# Exploring a minibinder's interface with a DUF1311 protein

The target, a DUF1311 domain-containing protein from Comamonadaceae: MKAILRITAWACFALASTAAFAQEYKLSPEYRKCSNAVVPGETEGGAFSVCNRAELKRQDVTLNEVYQQLKGQLSGKELDALVKGQKAWLKQREDWCQFEKTLGGFPEQNYSWCVLESTLRQIELLRLSIKRLV

The starting 75-residue minibinder: MKIELTPEEKQQLYFNLNRGYREAKRQGLKKIRFLSTVATADGIVYVLNDLEEDDNGKVHFKSRLFRDKEEAEAN

Predicted starting complex, target first:
């Protein structure tokens, strides 16, 4: 293997990652302002994760509202299944995002984005479920 | 001029840094420089990353953004 030796002890390699288009999430204006102030490599120490945690608090309110709306339309076995499903999702979110936390040198950023993104997706899933009952 | 990334695109930059960190650890390197990409609505952004793990195990990085691949590779 040929290492690139023209920089001191640095090794160079190309990482080709073809992530699909990042899905545009319904993030708050407060979040966009917070995150726009983050400069990768300069505003370190978890500044981006602070933005993510604040937004999660806002999105948790939305999640609860949508969840209560769906619960209000259900009873009996349908309601029991929803409650069971939502509990399972909450555990899966935590366990999966702890896994994501292990994947690199930025554990707080990895974790905080994981939980935020999972919550945004669950909100949309719950909204779709409400639409199916109409 | 200045390339701005959405929050989602910044997170992709961090995912690419995580991959570089794991590769550096696999090779036993504390310092790496590598090129990555972020897909944006305005096209591909090329990111030249310098990543270093200090003696305390803390990871430091600097990412420079370019629209032109050759410009990124020239640095």
């Amino acid at each position: 293997m040929k290492a690139i030796l023209r920089i001191t002890a640095w090794a160079c390699f190309a990482l080709a990652s073809t992530a699909a288009f990042a899905q545009e999430y319904k993030l708050s204006p407060e979040y966009r302002k917070c995150s726009n102030a983050v400069v990768p490599g300069e505003t370190e120490g978890g500044a981006f994760s602070v933005c993510n945690r604040a937004e999660l608090k806002r999105q948790d309110v939305t999640l609860n509202e949508v969840y209560q709306q769906l619960k209000g339309q259900l009873s009996g076995k349908e309601l029991d299944a929803l409650v069971k499903g939502q509990k399972a999702w909450l555990k899966q979110r935590e366990d999966w995002c702890q896994f994501e936390k292990t994947l690199g040198g930025f554990p707080e950023q990895n974790y905080s984005w994981c939980v935020l993104e999972s919550t945004l997706r669950q909100i949309e899933l719950l909204r779709l479920s409400i639409k199916r009952l109409v | 001029m200045k390339i701005e990334l959405t929050p989602e695109e910044k997170q992709q930059l961090y995912f690419n840094l995580n991959r570089g960190y794991r590769e550096a650890k696999r090779q036993g390197l504390k310092k790496i420089r590598f090129l990555s990409t972020v897909a944006t609505a305005d096209g591909i952004v090329y990111v030249l990353n310098d990543l270093e793990e200090d003696d305390n195990g803390k990871v430091h990085f600097k990412s420079r953004l370019f629209r032109d691949k050759e410009e990124a590779e020239a640095n």

The binder's first helix lies against target helices bearing Tyr31, Phe48 and Trp113, and against the loop around target Phe106. Its strands meet that loop, another around target Pro40, and the target's N-terminal stretch. All structures and outcomes here are computed, with nothing measured in a laboratory.

Each round makes substitutions in the current lead, which is initially the starting binder.

## Round 1: Pro7 to Ala, Thr37 to Ser, His60 to Tyr

Do these substitutions damage predicted binding? They do. Ala7, in the first helix, keeps proline's contact with target Tyr31 but loses target Ser35. On the strands, Ser37 only grazes the target and Tyr60 finds no steady partner. The binder shifts position, and no single cause stands out.

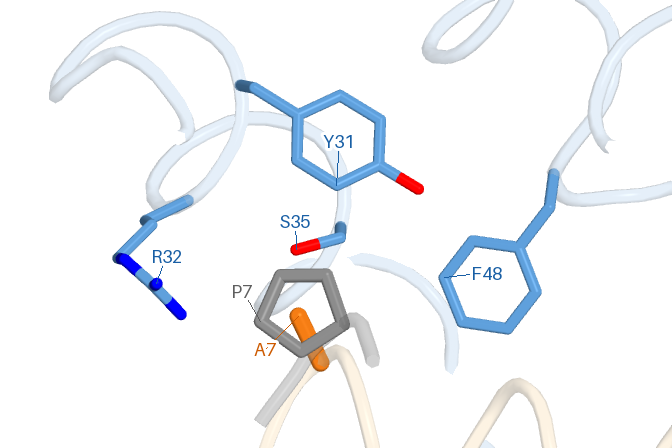
Pro7 to Ala near target Tyr31, Arg32, Ser35 and Phe48, with the old side chain gray, the new one orange and target residues blue. The close-ups each come from a single predicted structure, whose polar contacts are dashed; the text follows the consensus of the predictions, so the two can differ.

## Round 2: Pro7 to Phe, Leu29 to Ile, Ser36 to Trp

How does this variant fare against the current lead? Far worse in the prediction, with no reliable placement on the target. Phenylalanine may crowd the space proline filled beside target Tyr31 and Ser35, though bulky Trp36 on the first strand is also suspect. Loop residue Leu29 had no steady contact.

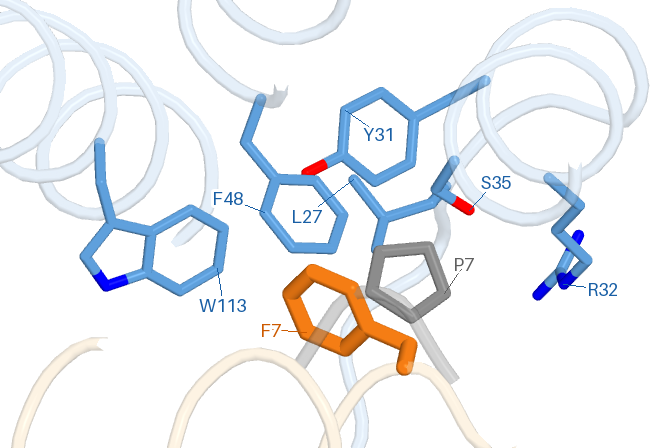
Pro7 to Phe near target Tyr31, Ser35 and Phe48.

## Round 3: Pro7 to Ala, Thr37 to Ser

What is the likely consequence for target engagement? Probably stronger engagement, and this becomes the current lead. Small Ala7 nestles against target Tyr31 and Phe48, while Ser37 forms a backbone hydrogen bond with target Ser17. Only Tyr60 separates round 1 from this design, so it accounts for the setback in that setting.

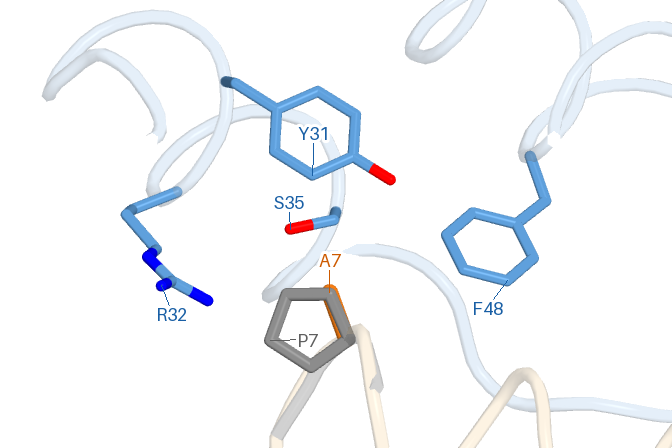
Pro7 to Ala beside target Tyr31, Arg32, Ser35 and Phe48.

## Round 4: Arg19 to Ser, Phe61 to Glu

Does this pair harm modelled binding? Yes, severely. Phe61, on the third strand, lay against target Pro40, Gly41 and Phe106. Glutamate hydrogen-bonds to that glycine's backbone but loses the proline, and its charge probably suits this nonpolar patch poorly. Binder Tyr14 also loses target Phe106. Arg19 had only marginal contacts.

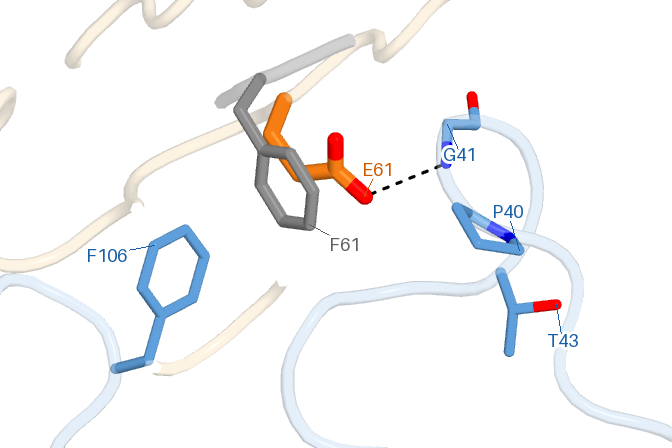
Phe61 to Glu among target Pro40, Gly41, Thr43 and Phe106.

## Round 5: Phe15 to Asp, Ser37 to Thr, Ala41 to Glu

How does this design compare with the current lead? It is predicted to do far worse, with no dependable docked position. Thr37 was workable in the starting binder, so suspicion falls on the new acids, especially Asp15 near target Trp113.

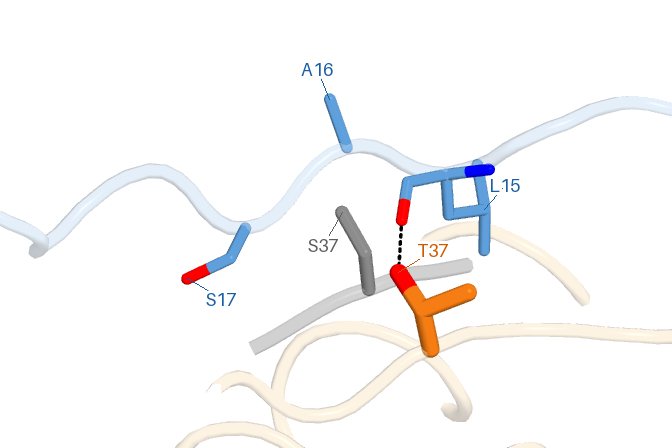
Ser37 to Thr beside target Leu15, Ala16 and Ser17.

## Round 6: Asp50 to Arg, Leu51 to Phe, Phe61 to Met

What should happen to engagement? It probably weakens greatly. Met61 keeps target Gly41 and Phe106 and reaches Thr43, but loses Pro40, perhaps for want of a flat ring. Arg50 and Phe51, on the second strand, merely brush the target.

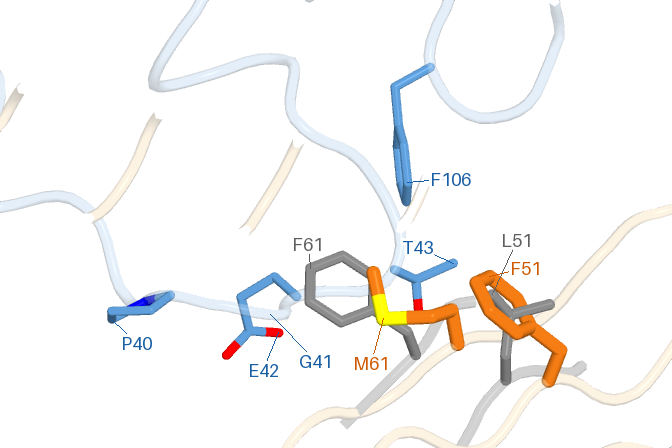
Phe61 to Met and Leu51 to Phe near target Pro40, Gly41, Thr43 and Phe106.

## Round 7: Glu8 to Arg, Lys10 to Phe, Gln11 to Lys

Is binding expected to suffer? Yes, greatly, and no credible complex emerges. Glu8 made a salt bridge with target Arg32, which arginine would likely repel. Lys10 hydrogen-bonded to the backbone of target Ser35 and Val38, and Gln11 to target Gln109. Any of these disruptions could be responsible.

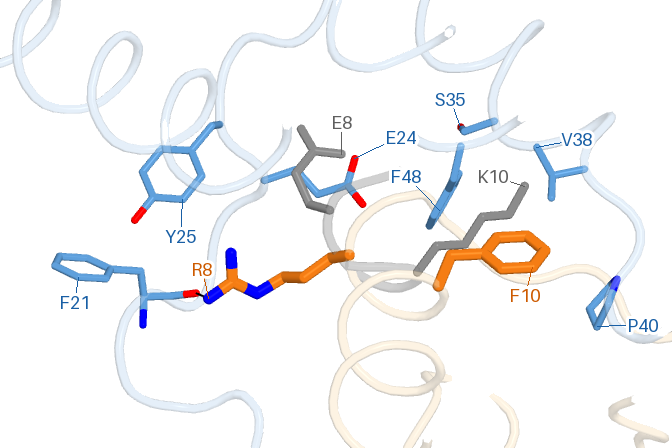
Lys10 to Phe and Glu8 to Arg near target Tyr25, Ser35, Val38 and Phe48.

## Round 8: Lys10 to Phe, Asn18 to Met, Ser36 to Trp

How does this trio fare? Far worse, by prediction, and its placement is uncertain. Phenylalanine cannot donate lysine's hydrogen bonds, and methionine is a poor stand-in for Asn18's bond to target Asn110. Trp36 also appeared in round 2, so blame remains unassigned.

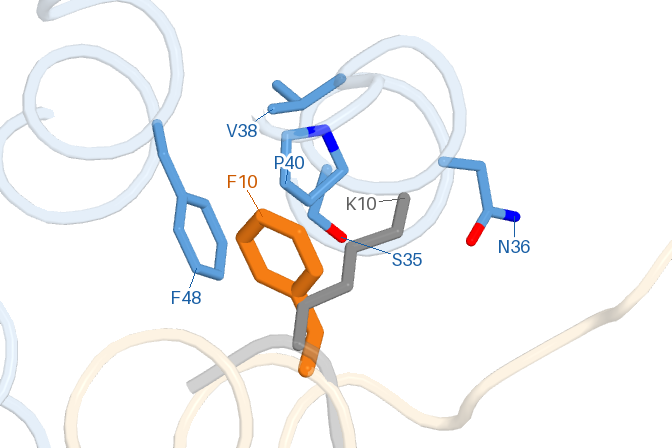
Lys10 to Phe, laid onto the earlier design's pose, near target Ser35, Val38 and Phe48.

## Round 9: Tyr14 to Phe, Phe15 to Val

What follows for engagement? It is probably weaker. Phe14 retains tyrosine's contacts with target Phe48, Phe106 and Gln109 and adds Gly45, while Val15 gives up a light touch on target Trp113. The binder shifts, separating Ala7 from target Phe48 and Asn18 from target Gly104. These contacts do not clearly explain the decline.

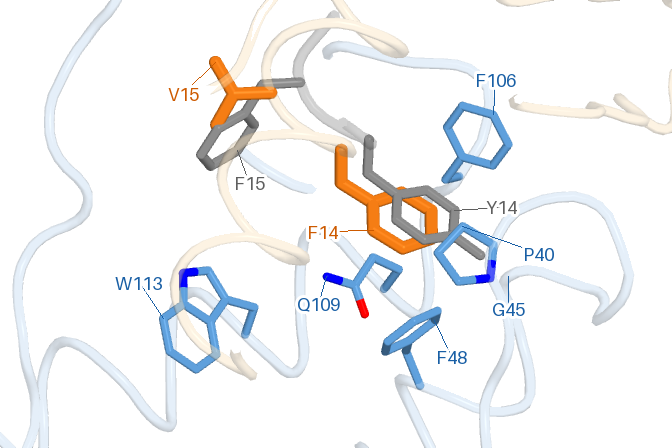
Tyr14 to Phe and Phe15 to Val near target Phe48, Phe106, Gln109 and Trp113.

## Round 10: Gln12 to Leu, Asn16 to Glu, Glu52 to Tyr

Do these changes impair predicted binding? No, it improves, and all three are carried forward. Leu12 on the helix meets target Ala22, and Tyr52 on the second strand meets target Trp10, where neither predecessor had a steady contact. Glu16 stays peripheral. Added hydrophobic contact with the target's N-terminal stretch plausibly helps.

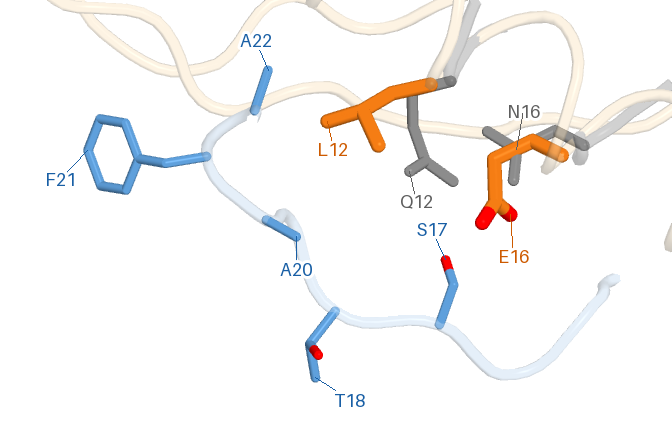
Gln12 to Leu and Asn16 to Glu beside target Ser17, Ala20, Phe21 and Ala22.

## Round 11: Tyr14 to Val, Asp50 to Gly, Phe61 to Met

How does this variant measure up? Its predicted binding is far worse. Val14 no longer reaches target Phe106, Met61 loses target Pro40 and Gly41, and Gly50 loses target Trp10. Removing both aromatic rings probably leaves the surface around target Phe106 poorly covered.

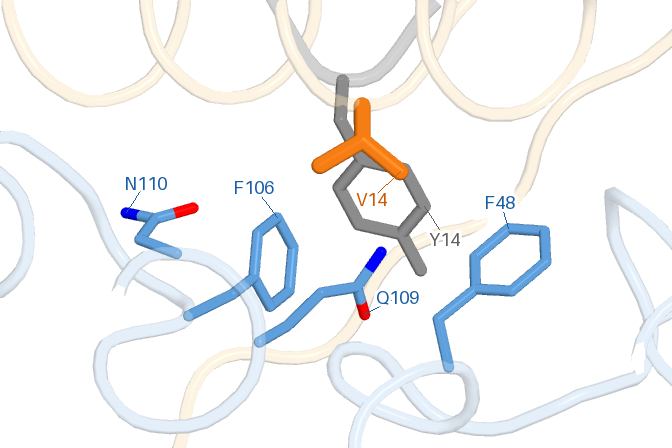
Tyr14 to Val among target Phe48, Phe106, Gln109 and Asn110.

## Round 12: Gln11 to Glu, Ser63 to Ala

What effect on engagement is likely? Probably a steep drop, with no trustworthy binding position. Gln11 hydrogen-bonded to target Gln109 and rested against target Trp113. Glutamate has the same shape but adds charge and lacks the amide donor. It is the likelier culprit, since Ser63 only skimmed target Pro40.

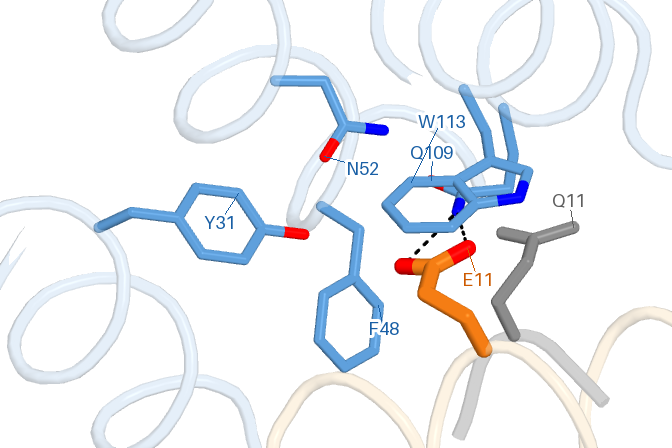
Gln11 to Glu among target Tyr31, Gln109 and Trp113.

## Round 13: Tyr14 to Phe, Phe15 to Val, His60 to Tyr

Does modelled binding deteriorate? No, it improves, giving a new current lead. Phe14 preserves the contacts with target Phe48, Phe106 and Gln109, while Val15 has no steady partner. Tyr60 now rests against target Thr43, binder Lys58 meets target Glu44, and Gln11 gains a hydrogen bond to target Tyr31. These substitutions featured in setbacks in rounds 1 and 9, so their value apparently depends on the surrounding sequence.

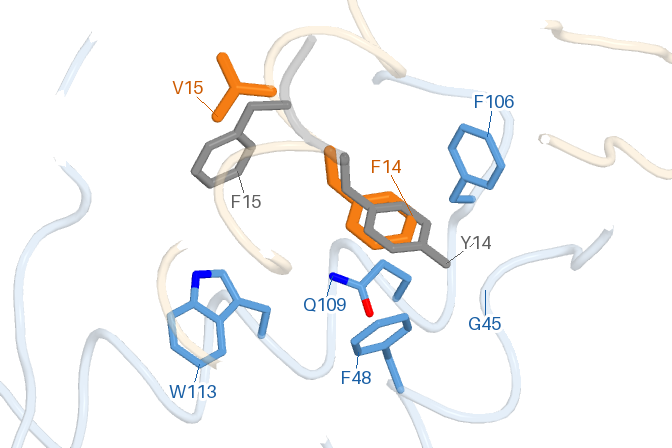
Tyr14 to Phe and Phe15 to Val beside target Phe48, Phe106, Gln109 and Trp113.

## Round 14: Ala7 to Pro, Leu12 to Gln, Val59 to Leu

How does this design fare beside the current lead? Far worse, the prediction says. Pro7 adds contact with target Arg32 and Ser35, and Leu59 keeps target Gly105 and Phe106. However, Gln12 and binder Ala39 lose target Ala20, Ser37 loses target Ala19, and Lys10 loses its bond to target Val38. A looser hold on the N-terminal stretch may contribute.

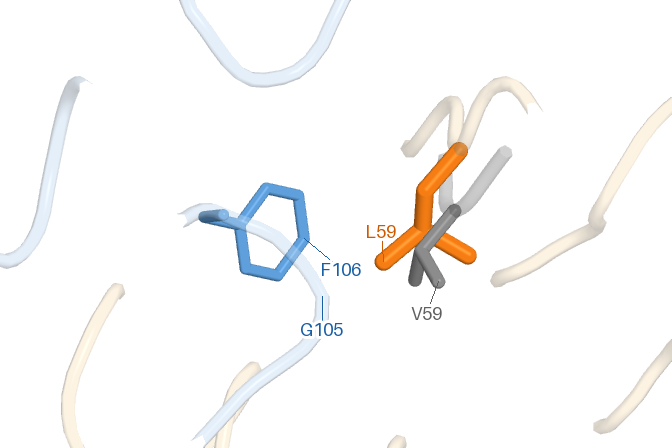
Val59 to Leu beside target Gly105 and Phe106.

## Round 15: Glu8 to Lys, Gln11 to Arg

What would this pair do to engagement? Probably weaken it drastically, and the binder cannot be placed with confidence. Lys8 would put a positive charge where glutamate paired with target Arg32. Long, charged Arg11 may also fit badly among target Tyr31, Gln109 and Trp113.

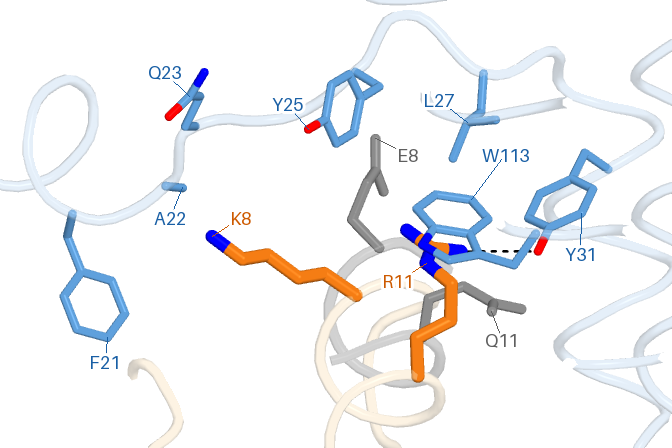
Glu8 to Lys and Gln11 to Arg near target Tyr25, Tyr31 and Trp113.

## Round 16: Arg19 to Lys, Leu35 to Ile, Ser63 to Asn

Is predicted binding damaged? No, it holds about steady, and the current lead stays. Lys19 loses arginine's hydrogen bond to the backbone of target Ala16, while Ile35 and Asn63 remain at the fringe. Binder Val59 gains a backbone bond to target Gly45, perhaps offsetting that loss and Lys10's lost bond to target Val38.

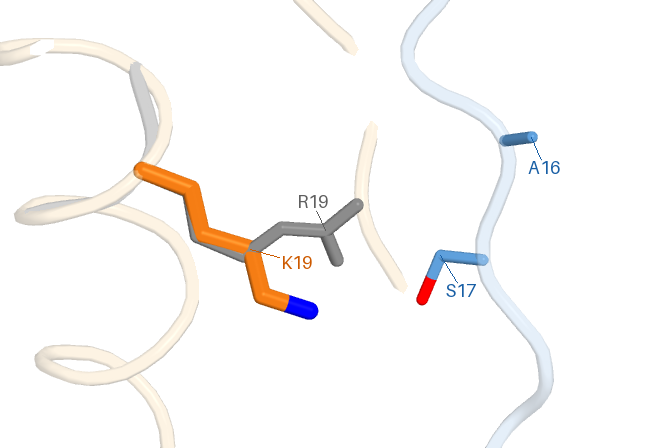
Arg19 to Lys beside target Ala16 and Ser17.

## Round 17: Arg19 to Pro, Lys62 to Tyr

How does this pair fare? Far worse in the model, with no convincing complex. Arg19's hydrogen bond seemed dispensable in round 16, so proline more likely hurts by distorting the helix. Tyr62 could also disturb lysine's former place against target Gly41 and Glu42.

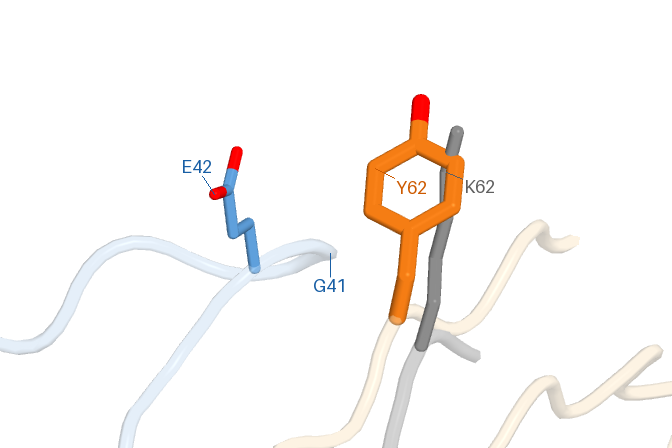
Lys62 to Tyr beside target Gly41 and Glu42.

## What this target wants from a binder

The best design comes from round 13 and includes the substitutions from rounds 3 and 10. It is predicted to bind far better than the start, with a confidently modelled interface.

Its sequence: MKIELTAEEKQLLFVELNRGYREAKRQGLKKIRFLSSVATADGIVYVLNDLYEDDNGKVYFKSRLFRDKEEAEAN

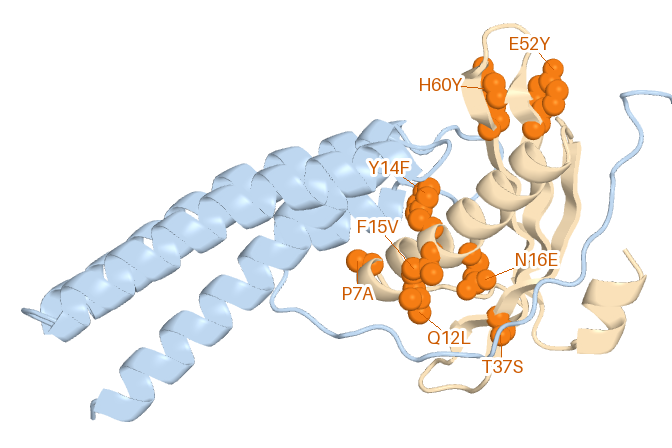
The final complex, with the target pale blue, the binder pale orange and side chains that differ from the start as orange spheres.

Because substitutions came in groups, individual preferences are inferences. On the first helix, the predictions favor small Ala7 against target Tyr31, acidic Glu8 opposite target Arg32, Lys10 donating hydrogen bonds to the target backbone, and neutral Gln11 beside target Gln109 and Trp113. They also favor aromatic rings at binder positions 14 and 61, flanking target Phe106.

Along the target's N-terminal stretch, the favored design offers hydrophobic Leu12, small Ser37 and backbone pairing from the first strand. Its third strand follows the loop around target Thr43, where Tyr60 is favored only in the right context.

The predictions argue against positive charge at binder position 8, either charge at 11, a ring at 10, loss of the ring at 14 or 61, tryptophan at 36 and proline at 19. Conservative changes at 19, 35 and 63 appear tolerated together.